Interviewer: Which surface does this 66-residue minibinder cover?

Designer: Its two helices lie across a patch of strand and loop with exposed aromatic side chains, acidic groups and accessible backbone. The target is a 3-N-acetylglucosaminyltransferase family protein from Orobanchaceae, possibly just one domain of it. All structures and outcomes here are computed, not measured.

Interviewer: The target sequence is: MISMGQETSRTLCFIALFCFLNQGLCWAQTSLCSAKTFKIEEVETGKSEWKVDITNTCVCTSLELKLSCPDFNPLVKIDPSIISKYDDTHCLVNDGNPLHGGETFSFTYVGGFANFTLFDFWVACS

The starting binder is: MNVAAMSAEELQALRQYVSSTRMSLKAEYKRLEREGASKEDLDYTKSLMDDMSELNREIQAAFAAQ

Here is the predicted structure of the unmutated complex.
């Protein structure tokens, strides 16, 4: 039968560690779909004019993307289907339509710096 | 529901279930709208969707605590 030496034990430890690390990496990748996997950039493109780029860097599709937007008070009315404030501090993006993995949704507004941060979203990983 | 005690695998399964359930409720809401359902029926369906939204936020917070 198998002789239990130091080399056999180290080999089994490496195999178990490799499987554990691969399983852990798989779980880490599936859990990466969080608020931290979105990039929100606001760049001033003119006097009181801003461009907002929202990128989903997760592999999964996001749905009904919502932002914290307490300072969002545009001076010029924006089509609500692009972005709409549904309470004093929160906004719905793109009428809740999907933002697929790797996609960017962009819009412009006139006003002060809104300082958008991600608030909520739904994950669709198929 | 005690999401804070759930494992990462259980949280992932629950997130998928809650998301699928919410999608079904949204489709039902749209169907009721097309059929001219009462405000009471629409509000009830919306309240169930709101319950799923609250649970989704709890699940996302639990993932962030992992």
């Amino acid at each position: 039968m198998i002789s239990m030496g130091q080399e056999t034990s180290r080999t089994l430890c490496f195999i178990a560690l490799f499987c554990f690390l691969n399983q852990g990496l798989c779980w880490a990748q599936t859990s990466l779909c969080s608020a931290k996997t979105f990039k929100i950039e606001e760049v001033e493109t003119g006097k009181s004019e801003w461009k907002v780029d929202i990128t989903n860097t997760c592999v999964c599709t996001s749905l009904e993307l919502k932002l914290s937007c307490p300072d969002f008070n545009p001076l010029v009315k924006i089509d609500p289907s692009i972005i709409s404030k549904y309470d004093d501090t929160h906004c719905l993006v793109n009428d809740g339509n999907p933002l697929h993995g790797g996609e960017t949704f962009s819009f412009t507004y006139v006003g002060g710096f809104a300082n958008f941060t991600l608030f909520d979203f739904w994950v669709a990983c198929s | 529901m005690n999401v804070a005690a759930m494992s990462a695998e259980e949280l992932q399964a629950l997130r998928q279930y809650v998301s699928s359930t919410r999608m079904s409720l949204k489709a039902e809401y749209k169907r009721l709208e097309r059929e001219g359902a009462s405000k009471e029926d629409l509000d009830y369906t919306k309240s169930l969707m709101d319950d799923m939204s609250e649970l989704n936020r709890e699940i996302q917070a639990a993932f962030a605590a992992q």

The first candidate is Asn56Tyr/Gln60Tyr. What do those binder residues touch?

Designer: Both are on the second helix. Asn56 hydrogen-bonds to the backbone of the target's Phe121 and lies against Trp122, while Gln60 rests on Phe121. The result is a predicted loss, with no reliable placement of the binder. Two large rings may be too much where smaller amides fit, though neither can be blamed separately.

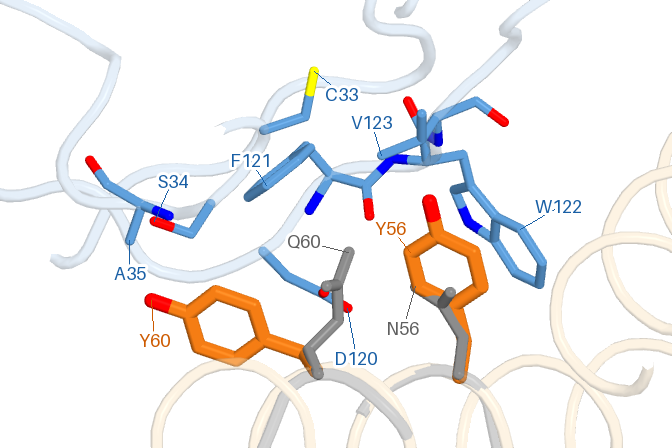
Asn56Tyr/Gln60Tyr is overlaid on the earlier pose near target Phe121 and Trp122, with old side chains gray, new ones orange and target residues blue. These views use one predicted model apiece and draw its polar contacts as dashes; the text goes by what most predictions agree on, which may be fewer bonds.

Interviewer: What about Asn56Trp/Arg57Lys?

Designer: This replaces Asn56 again, along with Arg57, which contacts the target's Phe119 and forms a salt bridge with Asp120. It also gives a predicted loss, and the binder's position is uncertain. Lysine keeps the charge, but tryptophan cannot mimic a small amide, so losing the backbone bond is one possible cause.

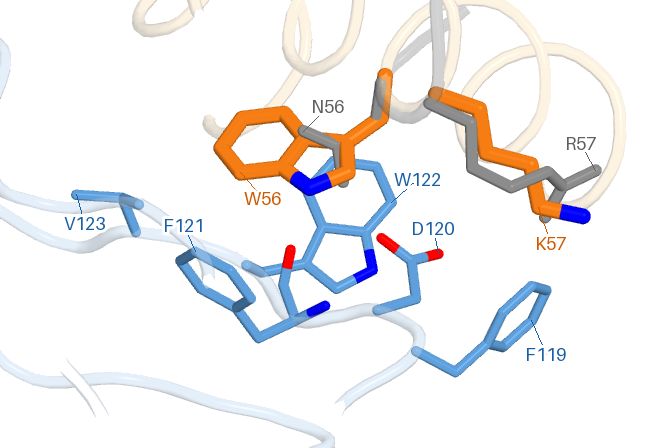
Asn56Trp/Arg57Lys is overlaid on the earlier pose beside target Asp120, Phe121 and Trp122.

Interviewer: And Arg15Gln/Arg57Met/Gln60Glu?

Designer: Arg15, on the first helix, hydrogen-bonds to the backbone of the target's Cys33 and leans on Val123. The other two sit at Asp120 and Phe121. The prediction is a loss, without a trustworthy pose. Removing two positive charges and adding a negative one plausibly suits the neighborhood of Asp120 poorly.

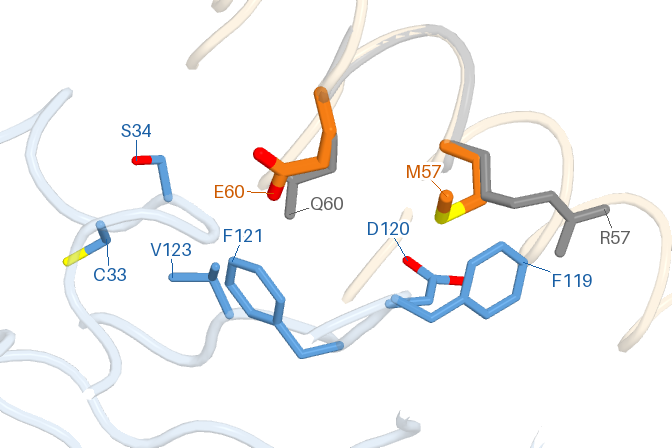
Arg57Met and Gln60Glu are overlaid on the earlier pose near target Phe119, Asp120 and Phe121.

Interviewer: How does Glu9Thr/Gln12Val/Arg15Val fare?

Designer: On the first helix, Glu9 touches the target's Trp27, Gln12 grazes Thr30, and Arg15 reaches Cys33. A predicted loss follows, and the complex is unresolved. Valine's side chain cannot make arginine's hydrogen bond, and three beta-branched residues may also weaken the helix.

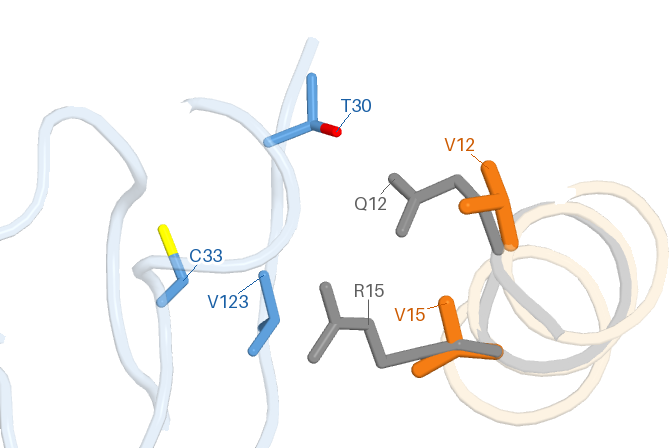
Gln12Val and Arg15Val are overlaid on the earlier pose by target Thr30, Cys33 and Val123.

Interviewer: What happens with Ser53Gln/Arg57Tyr/Gln60Leu?

Designer: Ser53 only brushes the target's Trp122, while Arg57 and Gln60 contact Asp120 and Phe121. This is a predicted loss as well, with no dependable binding mode. Giving up the salt bridge and the amide may cost more than the hydrophobic replacements offer.

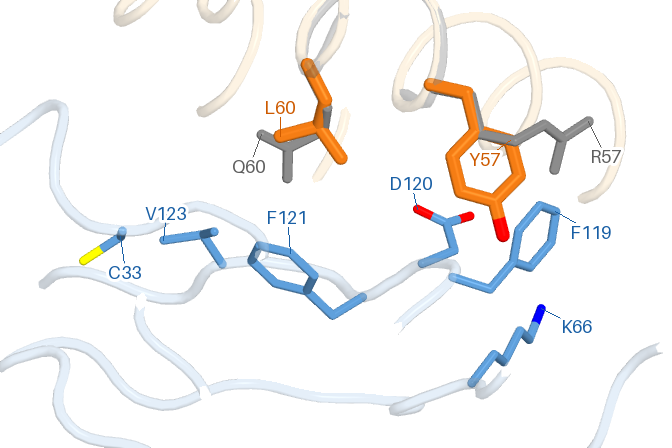
Arg57Tyr and Gln60Leu are overlaid on the earlier pose near target Asp120 and Phe121.

Interviewer: And Ser53Leu by itself?

Designer: It changes only that serine at the edge of Trp122, yet brings a predicted loss and leaves the placement in doubt. So faint a contact doesn't explain this. Perhaps space is tight, which would also fit the glutamine there in the previous candidate.

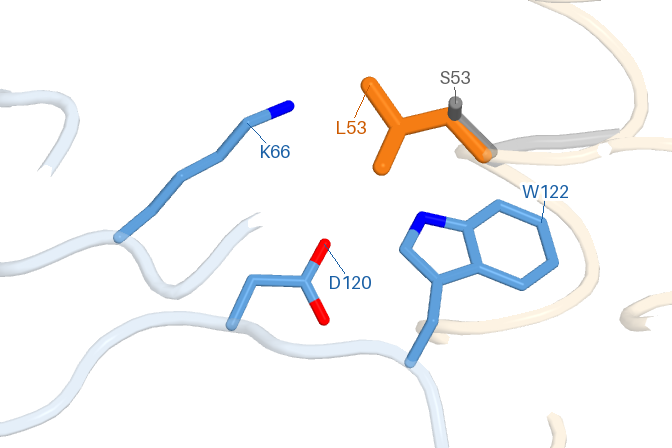
Ser53Leu is overlaid on the earlier pose beside target Lys66, Asp120 and Trp122.

Interviewer: What does Ala8Val/Arg22Tyr do?

Designer: Both are on the first helix. Ala8 has no consistent partner, while Arg22 forms a salt bridge with the target's Glu64 and lies against Trp122. The pair yields a large predicted gain and becomes the current lead.

Val8 now meets the target's Leu32. Tyr22 hydrogen-bonds to Glu64 and rests against both it and Trp122. Elsewhere on the binder, Met23 picks up Leu63 and Trp122, and Phe63 picks up Leu32, while Ser19 loses Trp122. Tyrosine probably suits this spot by offering a ring to the tryptophan and a hydroxyl to the acid, but the credit can't be divided between the substitutions.

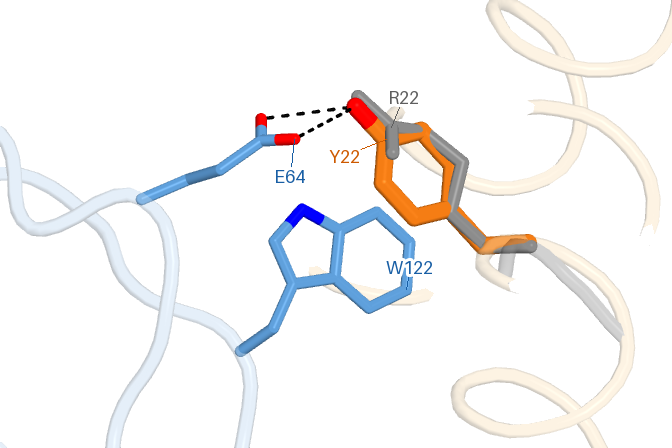
Arg22Tyr is shown with target Glu64 and Trp122, the old binder overlaid on the new pose.

Interviewer: What about Met52Lys on that background?

Designer: Met52, on the second helix, skims the target's Trp122. The prediction is essentially unchanged, so the current lead stays. Lysine makes the same glancing contact, suggesting that this position contributes little.

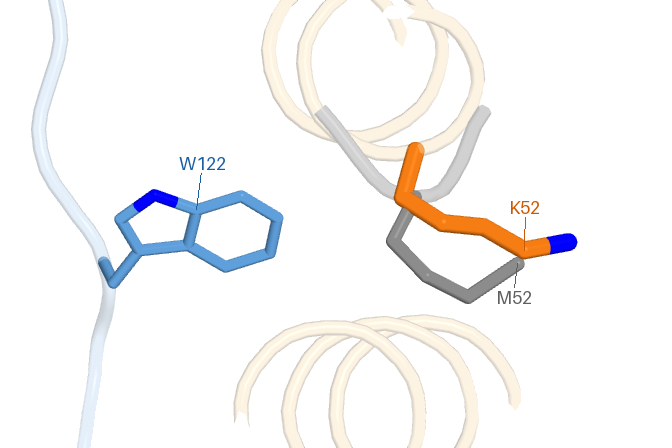
Met52Lys is shown near target Trp122.

Interviewer: And Glu54Ala?

Designer: Glu54, on the same helix, has no lasting contact with the target. There is no appreciable predicted change, and the substitution isn't kept. Alanine finds no partner either, as expected for a position outside the interface.

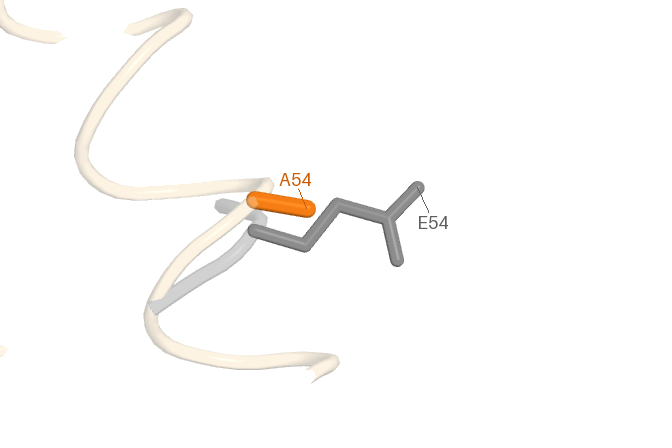
Glu54Ala is shown with no target residue close enough to draw.

Interviewer: How about Gln60Asn?

Designer: In the current lead, Gln60 rests on the target's Phe121 and hydrogen-bonds to its backbone. Shortening it produces a large predicted gain, and this candidate takes over. Asn60 preserves those contacts and adds a hydrogen bond to Asp120. With one less methylene, the amide seems better placed to serve both residues, and it has less flexibility to give up on binding.

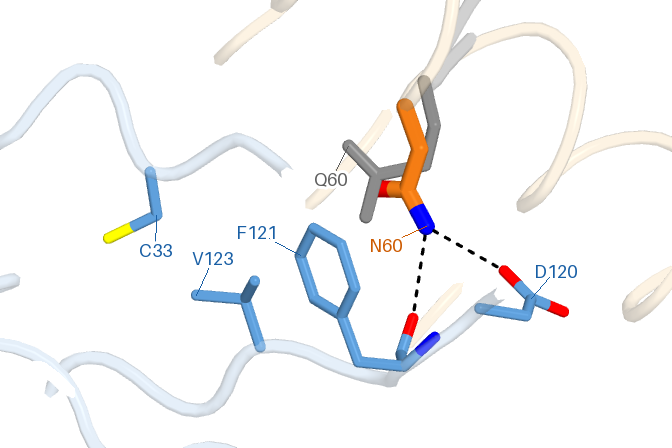
Gln60Asn is shown with target Asp120 and Phe121.

Interviewer: What comes of Asp41Ala/Met52Lys?

Designer: Asp41, on the second helix, makes no regular target contact, and Met52 is at the fringe of Trp122. The prediction holds level, so neither is adopted. Ala41 stays clear and Lys52 remains peripheral. The binder's Arg57 regains its salt bridge to Asp120, which had lapsed in the current lead, but that evidently isn't enough to move the outcome.

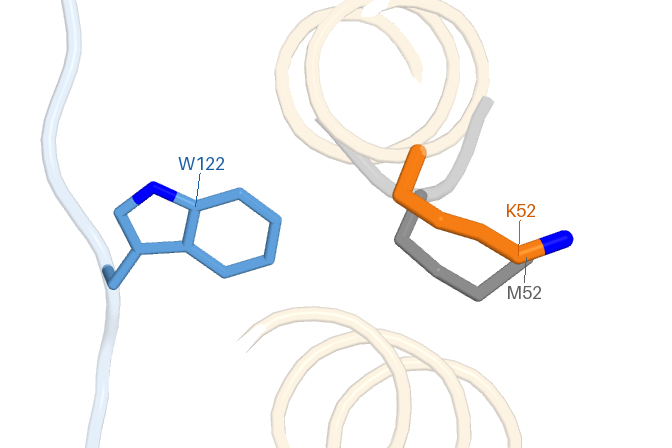
Met52Lys is shown beside target Trp122.

Interviewer: And Glu9Thr/Asn60Tyr/Phe63Trp?

Designer: Glu9 has no steady partner by now, Asn60 bonds to the target's Asp120 and Phe121, and the binder's Phe63 sits against Leu32. This is a large predicted loss, with no credible docking arrangement. Tyrosine is unlikely to reproduce the short amide's bonds, and tryptophan may crowd Leu32, but their effects aren't separable.

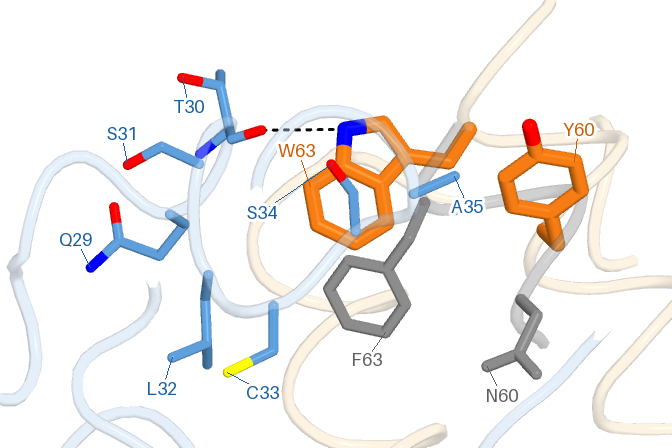
Asn60Tyr and Phe63Trp are shown near target Ser31, Leu32 and Cys33.

Interviewer: What of Ser19Val/Met52Lys/Glu54Ala?

Designer: Ser19, on the first helix, hydrogen-bonds to the backbone of the target's Val123. Met52 is marginal and Glu54 is off the interface. Together the substitutions give a predicted gain, and all three enter the current lead.

Val19 trades the hydrogen bond for contact with Trp122, which the binder's Met23 no longer touches, and Arg57 again pairs with Asp120. Lys52 and Ala54 sit much as their predecessors did. Since each was neutral in earlier candidates, valine's nonpolar surface against the tryptophan is the likeliest cause, though it is never tested alone.

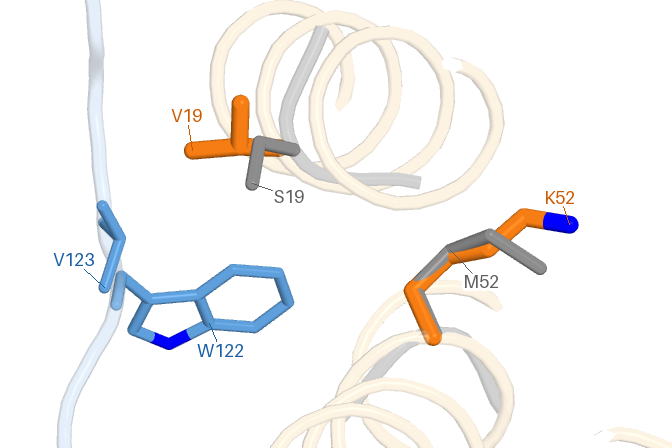
Ser19Val and Met52Lys are shown with target Trp122 and Val123.

Interviewer: What does Arg15Asn do?

Designer: Arg15 still bonds to the backbone of the target's Cys33 and leans on Val123. Replacing it causes a large predicted loss. Asn15 bonds to the Val123 backbone instead, and the binder's Asn56 gains a bond to Asp120, but these don't compensate. Asparagine is probably too short to tie the Cys33 loop to the Val123 strand.

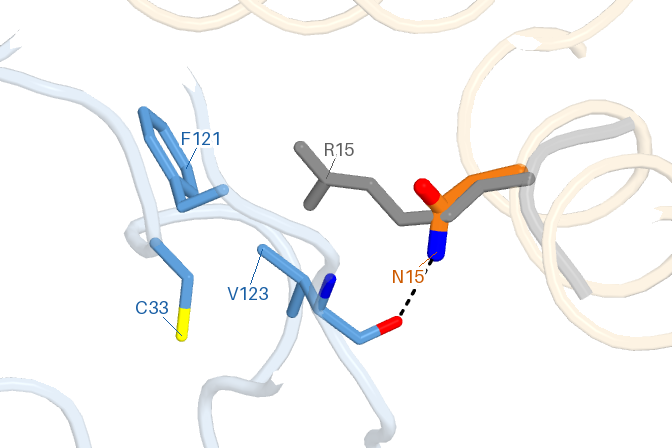
Arg15Asn is shown with target Cys33, Phe121 and Val123.

Interviewer: And Arg15Met?

Designer: Starting from the same arginine between Cys33 and Val123, the predicted loss is again large. Methionine keeps the Val123 contact but makes no bond to Cys33. The binder settles differently, and its Phe63 leaves the target's Leu32. A long side chain without a hydrogen-bond donor appears insufficient.

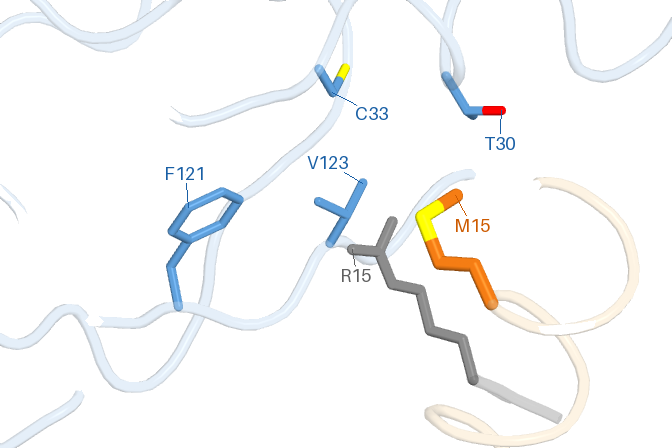
Arg15Met is shown near target Cys33, Phe121 and Val123.

Interviewer: What about Glu9Val/Arg15Lys/Ala64Tyr?

Designer: Glu9 now just grazes the target's Leu25, Arg15 holds Cys33, and the backbone of the binder's Ala64 hydrogen-bonds to the target's Lys36. The outcome is a large predicted loss, and no convincing pose emerges. Lysine keeps the charge but lacks arginine's flat, multi-donor guanidinium group. That fits the other results at position 15, although the accompanying substitutions could also be responsible.

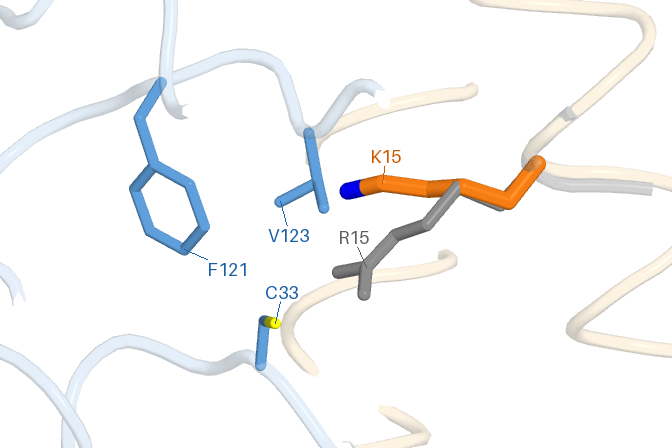
Arg15Lys is overlaid on the earlier pose beside target Cys33, Phe121 and Val123.

Interviewer: Which design comes out best overall?

Designer: The one carrying Ala8Val/Ser19Val/Arg22Tyr/Met52Lys/Glu54Ala/Gln60Asn. It shows a large predicted gain over the start, with a confidently modelled interface.

Its sequence is: MNVAAMSVEELQALRQYVVSTYMSLKAEYKRLEREGASKEDLDYTKSLMDDKSALNREINAAFAAQ

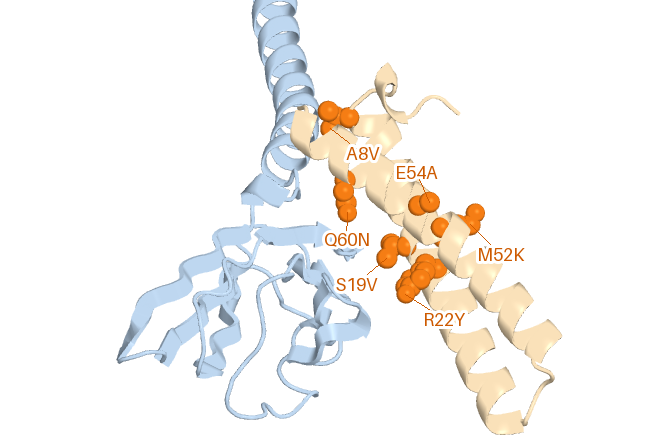
The final complex shows the target in pale blue and the binder in pale orange, with side chains that differ from the start as orange spheres.

Interviewer: So what does this target want from a binder?

Designer: The predictions favor nonpolar cover for the target's Trp122, supplied by the binder's Val18, Val19 and Tyr22. The target's Glu64 takes a hydrogen bond from Tyr22 and a salt bridge from Lys26. Its Leu32 and Leu63 accept hydrophobic partners, Val8 and Phe63 for the former and Met23 for the latter.

They also favor precisely sized polar side chains: arginine at binder position 15 for the Cys33 backbone, short amides at 56 and 60 for the Phe121 backbone, and Asn60 with Arg57 for Asp120. The clearest evidence is for Arg15 and Asn60, where single substitutions have large predicted effects.

Binder positions 41, 52 and 54 look tolerant. The predictions argue against replacing Arg15, enlarging Ser53, or putting bulky aromatics at 56 and 60, though those aromatics appear only alongside other substitutions.